# Reading the interface of a minibinder against a GIY-YIG nuclease family protein

A loop tryptophan stands out at this site on a GIY-YIG nuclease family protein from Anaerolineaceae. Nearby helices add further aromatic rings and some positively charged side chains.

Target sequence: MKLDLFPSTGGSYILVLRLTNAVEILVGKSGRIPFPAGVYFYCGSALGSGGLRGRLKHHFKPRTSPHWHIDYLRPHSEIVEVVFSQGDERWECWWTQFLLRQPTAFIPAGGFGATDCRNDCPAHLIGFSETQIPKILRNFTLAWNCQRLPME

Starting minibinder, 73 residues: MEKALEKAMKAAEKLEKKPGDPKAKEKVEKALEKVFEELVGDKEEARELYVPFLIMVAFGNGKLIKAFLKQLQ

Backbone model:
Amino acid sequence: MKLDLFPSTGGSYILVLRLTNAVEILVGKSGRIPFPAGVYFYCGSALGSGGLRGRLKHHFKPRTSPHWHIDYLRPHSEIVEVVFSQGDERWECWWTQFLLRQPTAFIPAGGFGATDCRNDCPAHLIGFSETQIPKILRNFTLAWNCQRLPME
Amino acid sequence: MEKALEKAMKAAEKLEKKPGDPKAKEKVEKALEKVFEELVGDKEEARELYVPFLIMVAFGNGKLIKAFLKQLQ
């Protein structure tokens, strides 16, 4: 994976994760949570000093000690695409609310990735049926000025 | 579409000045609906796009709605 394809500027991002097989995952103190097979969108912000590149470097790296909720899911999943927008605006909560209104949206783990959320998002990880992903991404790019980077 | 975006921007400016005003909220809601209806040309598809933004309106966050409208252009 070439991390130099991502800017070092700040922004907001979505990890598009494929989970090929249903699994039960221990997520921090939330306990064992069932994750159906499907595609998951994880919404985050990268407004710190390392910007998008620094934050995404974390997500692509294998980790032995989880730091965030997403780190528990990453070993069981594949990042198939990253969607991102550069700028100082923190879009992650609004992207979450938008995605929750898309077809087949469900929340596998309440509170996931939303520890510091001030906008009452039920979680920042939303699951979908894989067949709906092209429509969801079309709707997203119609509403949001962003870049899509498929990982293959 | 340009007129719809202009009306939405003006409505967002009014909401920014009066964040708790129900009439200002209603004007923003109607303007956003129109923007997306013109964007996709179908009421059902437009609903999938604009309904998520009604939470921005409910918070009275006219500044954030203006930022969204600018990035949509």
């Amino acid at each position: 994976m070439k991390l130099d394809l991502f800017p070092s500027t700040g922004g907001s991002y979505i990890l598009v994760l494929r989970l090929t097989n249903a699994v039960e995952i221990l997520v921090g103190k939330s306990g064992r949570i069932p994750f159906p097979a499907g595609v998951y969108f994880y919404c985050g912000s990268a407004l710190g000093s390392g910007g998008l590149r620094g934050r995404l470097k974390h997500h692509f790296k294998p980790r032995t000690s989880p730091h965030w909720h997403i780190d528990y899911l990453r070993p069981h999943s594949e990042i198939v695409e990253v969607v991102f927008s550069q700028g100082d605006e923190r879009w992650e909560c609004w992207w979450t609310q938008f995605l929750l209104r898309q077809p087949t949206a469900f929340i596998p783990a309440g509170g996931f990735g939303a520890t510091d959320c001030r906008n009452d998002c039920p979680a920042h990880l939303i699951g979908f049926s894989e067949t709906q992903i092209p429509k969801i991404l079309r709707n997203f790019t119609l509403a949001w000025n962003c870049q899509r980077l498929p990982m293959e | 579409m340009e007129k719809a975006l202009e009306k939405a921007m003006k409505a967002a400016e009014k909401l920014e000045k009066k964040p708790g005003d129900p009439k200002a909220k209603e004007k923003v809601e109607k303007a956003l609906e129109k923007v997306f209806e013109e964007l996709v040309g179908d009421k059902e598809e437009a609903r999938e796009l604009y309904v998520p933004f009604l939470i921005m309106v409910a918070f009275g966050n006219g500044k954030l709605i203006k930022a969204f409208l600018k990035q949509l252009q």

All structures and binding changes described here are computational predictions, not laboratory measurements.

That tryptophan is the target's W144, initially touched by the binder's F53 on helix 3 and F68 and Q71 on helix 4. The binder's M56 and L64 meet target W94, while its helix 2 rests against target L142 and A143. Every substitution is in the binder, and each mutant is compared with the reference, meaning the best design so far.

## 1. F to N at position 68

If the reference acquires F to N at position 68, which way does binding move? Sharply downward, the prediction says.

On helix 4, F68 lies against target W144. With asparagine there is no reliable pose to inspect, though trading an aromatic ring for a small polar amide plausibly removes important packing. The starting design remains the reference.

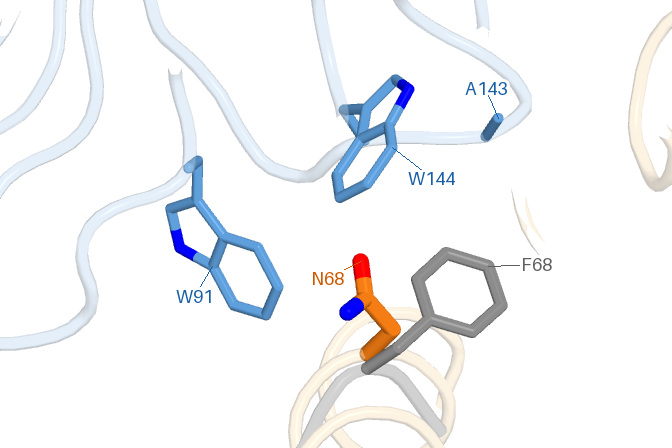
F to N at position 68, overlaid on the earlier pose, with the old side chain gray, the new one orange and target W91, A143 and W144 blue. Only one of the repeated predictions is pictured each time, with dashes for its possible hydrogen bonds; a bond that most other predictions lack is treated as absent in the text.

## 2. L to V at position 39, A to M at position 67

How would L to V at position 39 and A to M at position 67 change the interaction? It is predicted to stay about the same.

On helix 2, valine touches target L142 as leucine does. On helix 4, methionine packs against target E89 and W91, which alanine only grazes. Added contact need not mean added affinity, and neither substitution is kept.

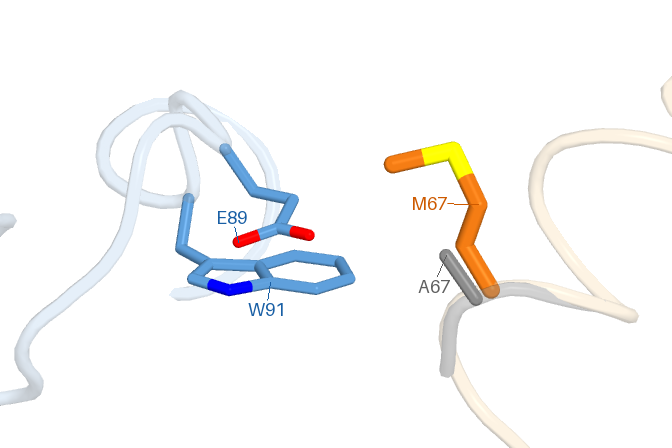
A to M at position 67, beside target E89 and W91.

## 3. L to K at position 39, P to G at position 52

After L to K at position 39 and P to G at position 52, how well does this binder bind? Far better than before, by prediction.

Lysine preserves the contact with target L142. P52 presses on target F98 and R101, whereas glycine only skims them and Q97. The binder's Q71 also loses its hydrogen bond to the target's A143 backbone. Removing proline may relax helix 3, but neither substitution can be credited alone. This mutant becomes the reference.

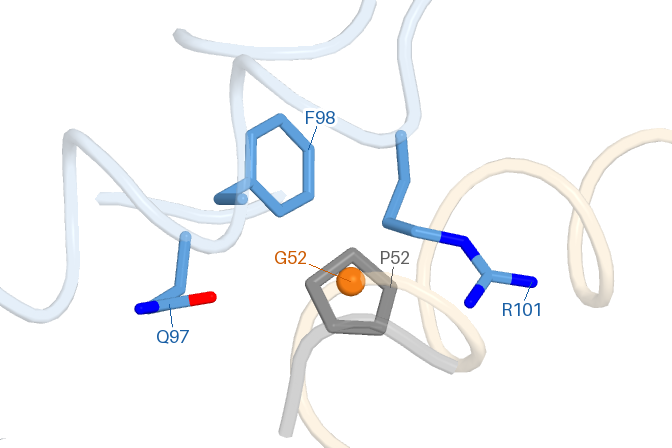
P to G at position 52, facing target Q97, F98 and R101.

## 4. L to A at position 64

Would L to A at position 64 be a step backward? No, it is a predicted step forward.

On helix 4, leucine touches target W91 and W94, and alanine only W94. The binder's F59, A67 and F68 also shed contacts, but its I55 gains target L100 and R101, and its M56 gains Q97. The smaller side chain may let helix 3 settle closer. A64 is carried forward.

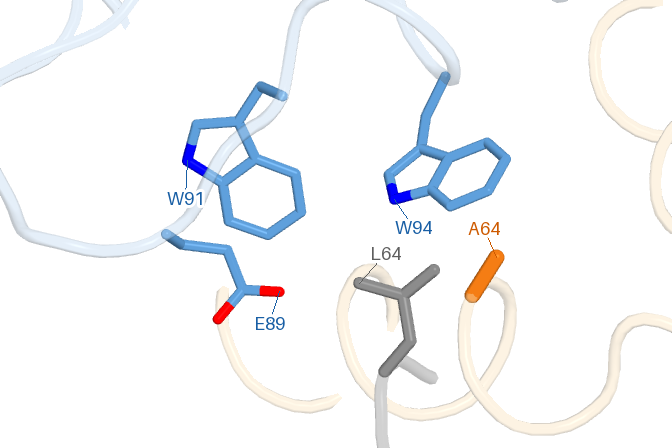
L to A at position 64, with target E89, W91 and W94.

## 5. F to N at position 68

Is binding stronger or weaker with F to N at position 68 in the updated reference? Much weaker, as computed.

F68 now packs against both A143 and W144 of the target. The mutant again cannot be placed with confidence, suggesting that the ring still matters. The reference stands.

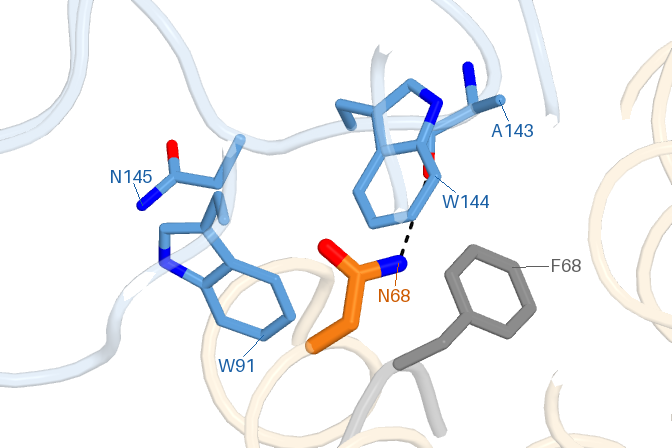
F to N at position 68, near target W91, A143, W144 and N145.

## 6. F to I at position 68, Q to N at position 71

Suppose the reference takes on F to I at position 68 and Q to N at position 71: where does binding go? Steeply downward, in the prediction.

Isoleucine retains target W144 but loses A143. Q71 packs against target W91 and W144 and hydrogen bonds to the backbone of A143 and N145, while the shorter asparagine merely touches N145. Either substitution could be responsible, and both are dropped.

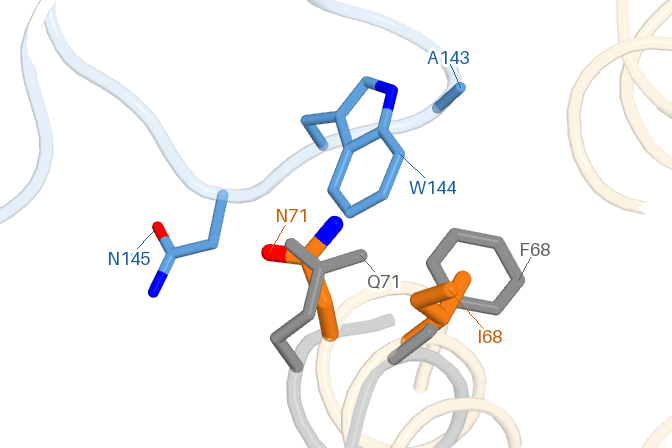
F to I at position 68 and Q to N at position 71, with the old binder overlaid on the new pose beside target A143, W144 and N145.

## 7. F to P at position 68

What would F to P at position 68 do to the interaction? It is expected to weaken it greatly.

Proline touches target W91, W94 and W144 but gives up A143, and the binder's I55 and M56 lose contacts too. Proline lacks an aromatic face and may also distort helix 4. F68 stays.

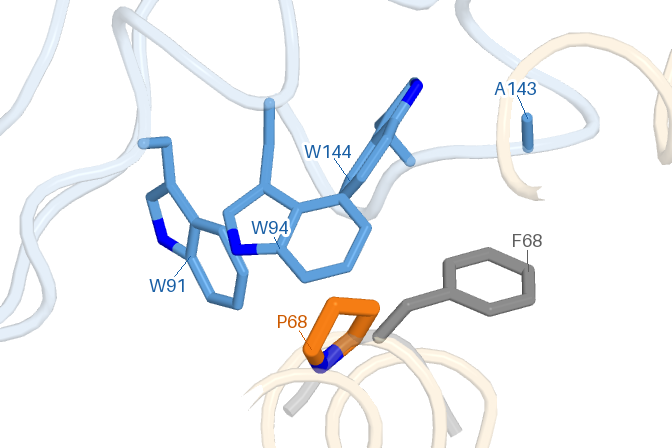
F to P at position 68, among target W91, W94, A143 and W144.

## 8. F to Y at position 53

How well does the binder hold on after F to Y at position 53? Far less well, as modelled.

Both rings lie against target F98 and W144. However, the binder's E48 loses its backbone hydrogen bond to target Q102, and its I55 leaves L100 and R101. The added hydroxyl may fit poorly in this nonpolar patch and displace helix 3. The mutant is set aside.

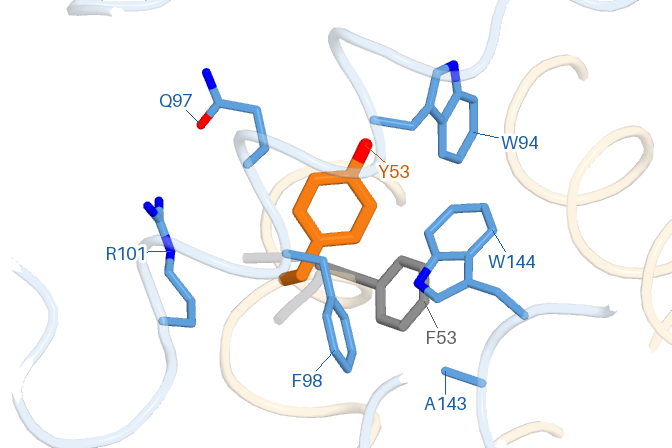
F to Y at position 53, with target residues including F98 and W144.

## 9. M to F at position 56

Is M to F at position 56 a setback? Yes, predicted binding worsens greatly.

Either side chain reaches from helix 3 to target W94 and Q97, but the binder's E48 and I55 lose the same contacts as in the previous mutant. A rigid ring may not fit where flexible methionine does. M56 is retained.

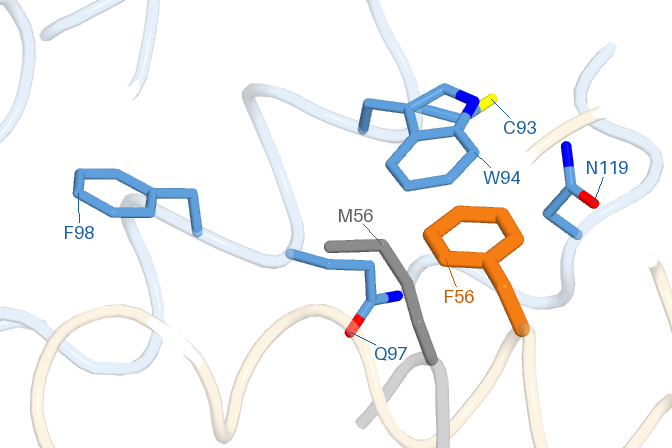
M to F at position 56, with target residues including W94, Q97 and F98.

## 10. V to K at position 40

Which word describes binding with V to K at position 40, stronger or weaker? Weaker, by a wide predicted margin.

V40, on helix 2, only brushes target L142, and the lysine mutant has no dependable pose. So slight a contact does not explain the loss. Valine stays.

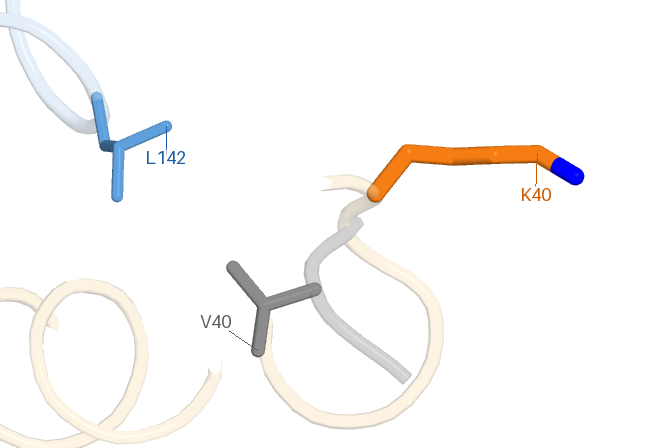
V to K at position 40, overlaid on the earlier pose beside target L142.

## 11. F to M at position 53

If the reference picks up F to M at position 53, which direction does binding take? Downward, according to the prediction.

Methionine still meets target F98 and W144, yet the binder's E48 again loses its bond to Q102, and its I55 parts from L100 and R101. Alongside the larger loss with tyrosine, this suggests a preference for a flat, wholly nonpolar ring. F53 remains.

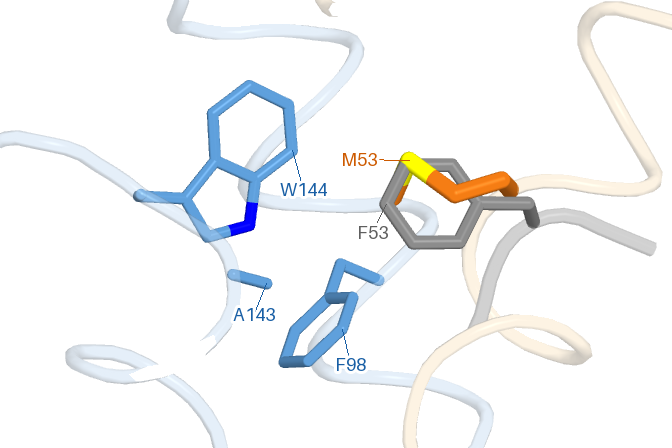
F to M at position 53, against target F98, A143 and W144.

## 12. I to D at position 55

How would I to D at position 55 alter the interaction? It is predicted to strengthen it.

On helix 3, isoleucine packs against target Q97, L100 and R101. Aspartate exchanges that packing for a salt bridge to R101, so pairing with the arginine's positive charge appears more useful than covering it. This mutant becomes the reference.

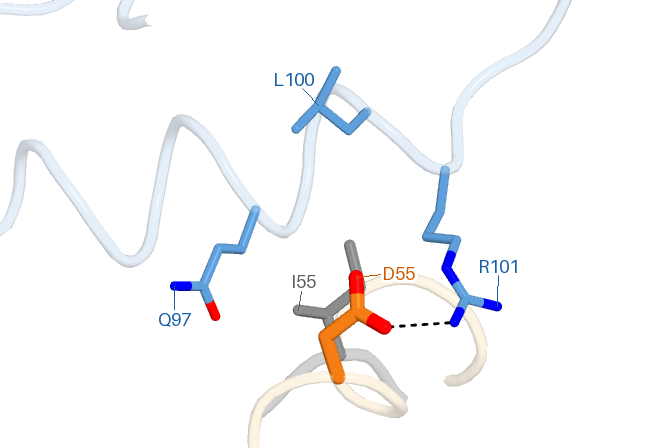
I to D at position 55, with target Q97, L100 and R101.

## 13. L to Q at position 54, Q to F at position 71

After L to Q at position 54 and Q to F at position 71, how does binding fare? Far worse, as computed.

Position 54, on helix 3, hardly reaches target R101 either way. F71 packs against target S85, W91, W144 and N145 but cannot make glutamine's hydrogen bonds. Losing them may be costly, though Q54 could also unsettle the binder's fold. Neither is kept.

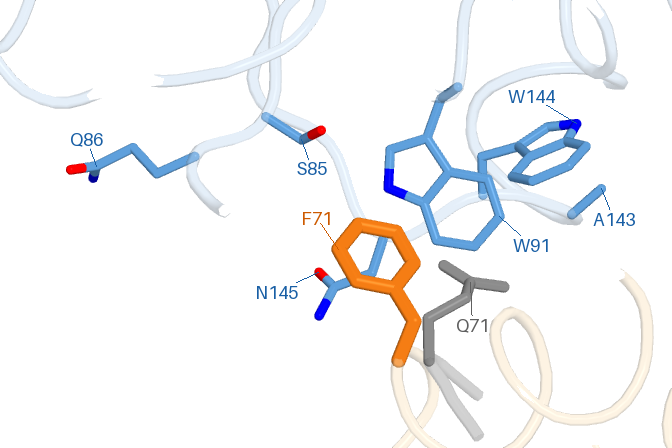
Q to F at position 71, with target residues including S85, W91, W144 and N145.

## 14. L to F at position 49, G to W at position 52

Would L to F at position 49 with G to W at position 52 set the binder back? Yes, predicted binding falls sharply.

F49 keeps leucine's contacts with target N139 and L142. W52 presses on target F98 and R101, which glycine scarcely meets, while the binder's F53 loses F98 and W144. Extra bulk from either substitution may prop helix 3 away. Both are discarded.

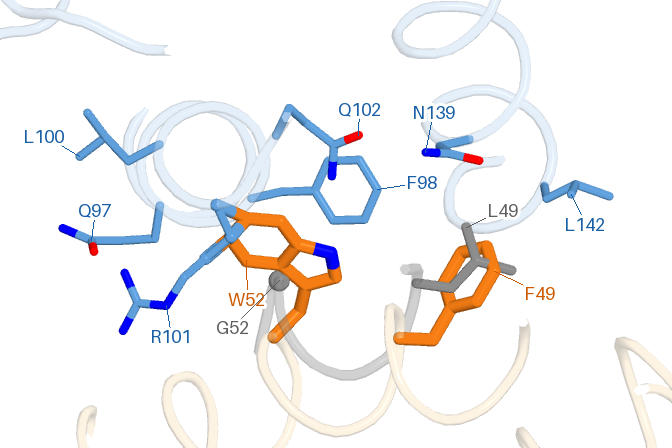
L to F at position 49 and G to W at position 52, with target residues including F98, R101, N139 and L142.

## 15. A to S at position 64

Stronger or weaker: which fits binding after A to S at position 64? Weaker, as modelled.

Both residues touch target W94, so the contacts do not explain the difference. Since alanine also outperforms leucine, this spot seems to suit a side chain that is both small and nonpolar. A64 stays.

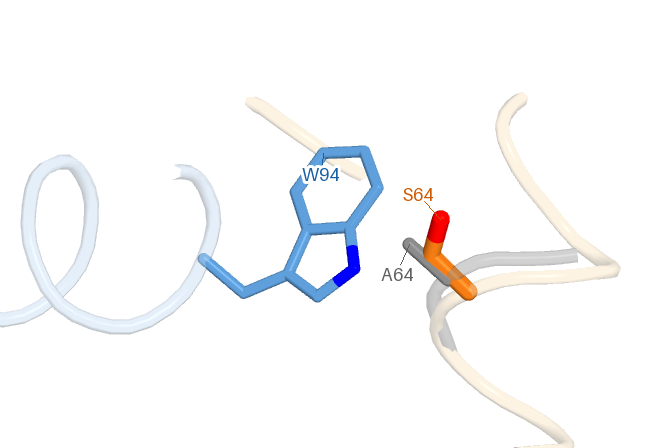
A to S at position 64, next to target W94.

## 16. F to Y at position 36

Were the reference to acquire F to Y at position 36, where would binding move? Far downward, the prediction indicates.

On helix 2, tyrosine keeps the packing against target A143 and adds a hydrogen bond to its backbone. Meanwhile the binder's F68 loses A143, and its Q71 loses both W144 and the bond to A143. The hydroxyl may compete with helix 4, outweighing new contacts at target W91 and W94. The reference is unchanged.

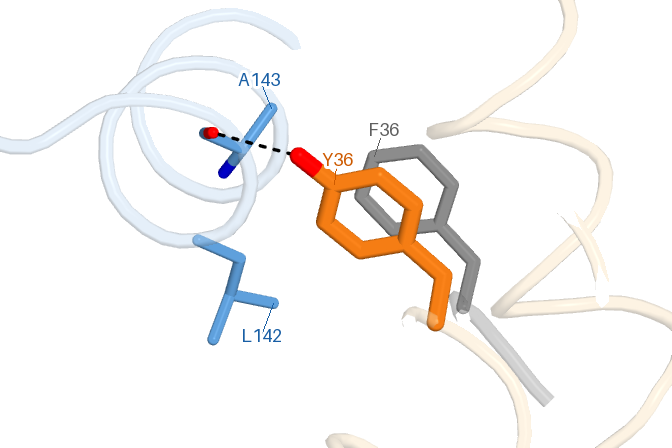
F to Y at position 36, beside target L142 and A143.

## 17. F to N at position 68

With D55 in place, how would F to N at position 68 change the interaction? It is expected to weaken it.

Asparagine touches target W144 and replaces the packing against A143 with a hydrogen bond to its backbone. The binder's N61 gains target W94, but its Q71 loses W144 and its bonds to A143 and N145. The new bond apparently cannot make up for this, and F68 is retained.

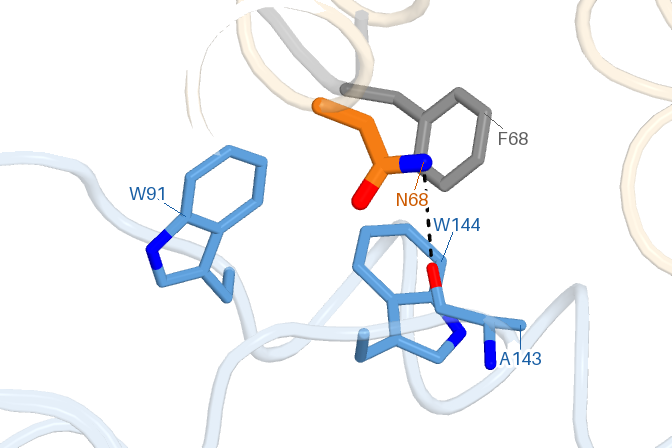
F to N at position 68, with target W91, A143 and W144.

## The final design

The best design is mutant 12, predicted to bind far better than the start, with a confidently modelled interface. It carries L to K at position 39, P to G at position 52, I to D at position 55 and L to A at position 64.

Final sequence: MEKALEKAMKAAEKLEKKPGDPKAKEKVEKALEKVFEEKVGDKEEARELYVGFLDMVAFGNGKAIKAFLKQLQ

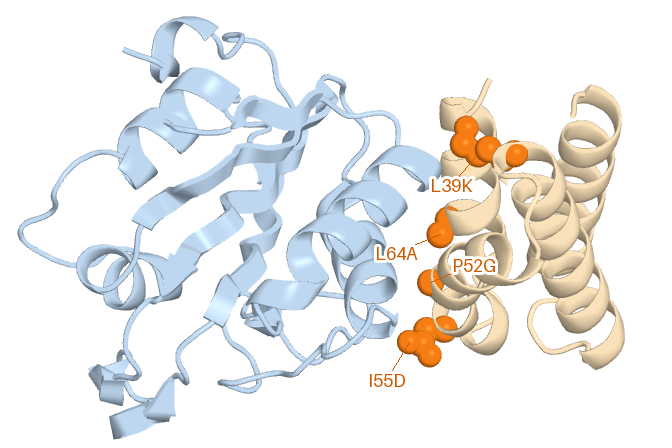
The whole final complex, with the target pale blue, the binder pale orange and side chains that differ from the start as orange spheres.

## What this target wants

The predictions favor phenylalanines at binder positions 53 and 68 around target W144, with another at 36 against A143. Glutamine at 71 supplies hydrogen bonds to the nearby target backbone, although it is never changed alone. Against target W94, they favor flexible methionine at 56 and small, nonpolar alanine at 64. Opposite target R101, they favor negatively charged aspartate at 55.

Glycine at 52 and lysine at 39 are supported only as a pair. The binder's V40 and L49 also cover target L142, while its E48 forms a salt bridge with target K135.

The predictions disfavor hydroxyls at 36, 53 and 64, lysine at 40, phenylalanine at 56, added bulk at 49 and 52 together, and loss of the ring at 53 or 68. A new contact or hydrogen bond seems a poor trade when it disturbs the arrangement around target W144.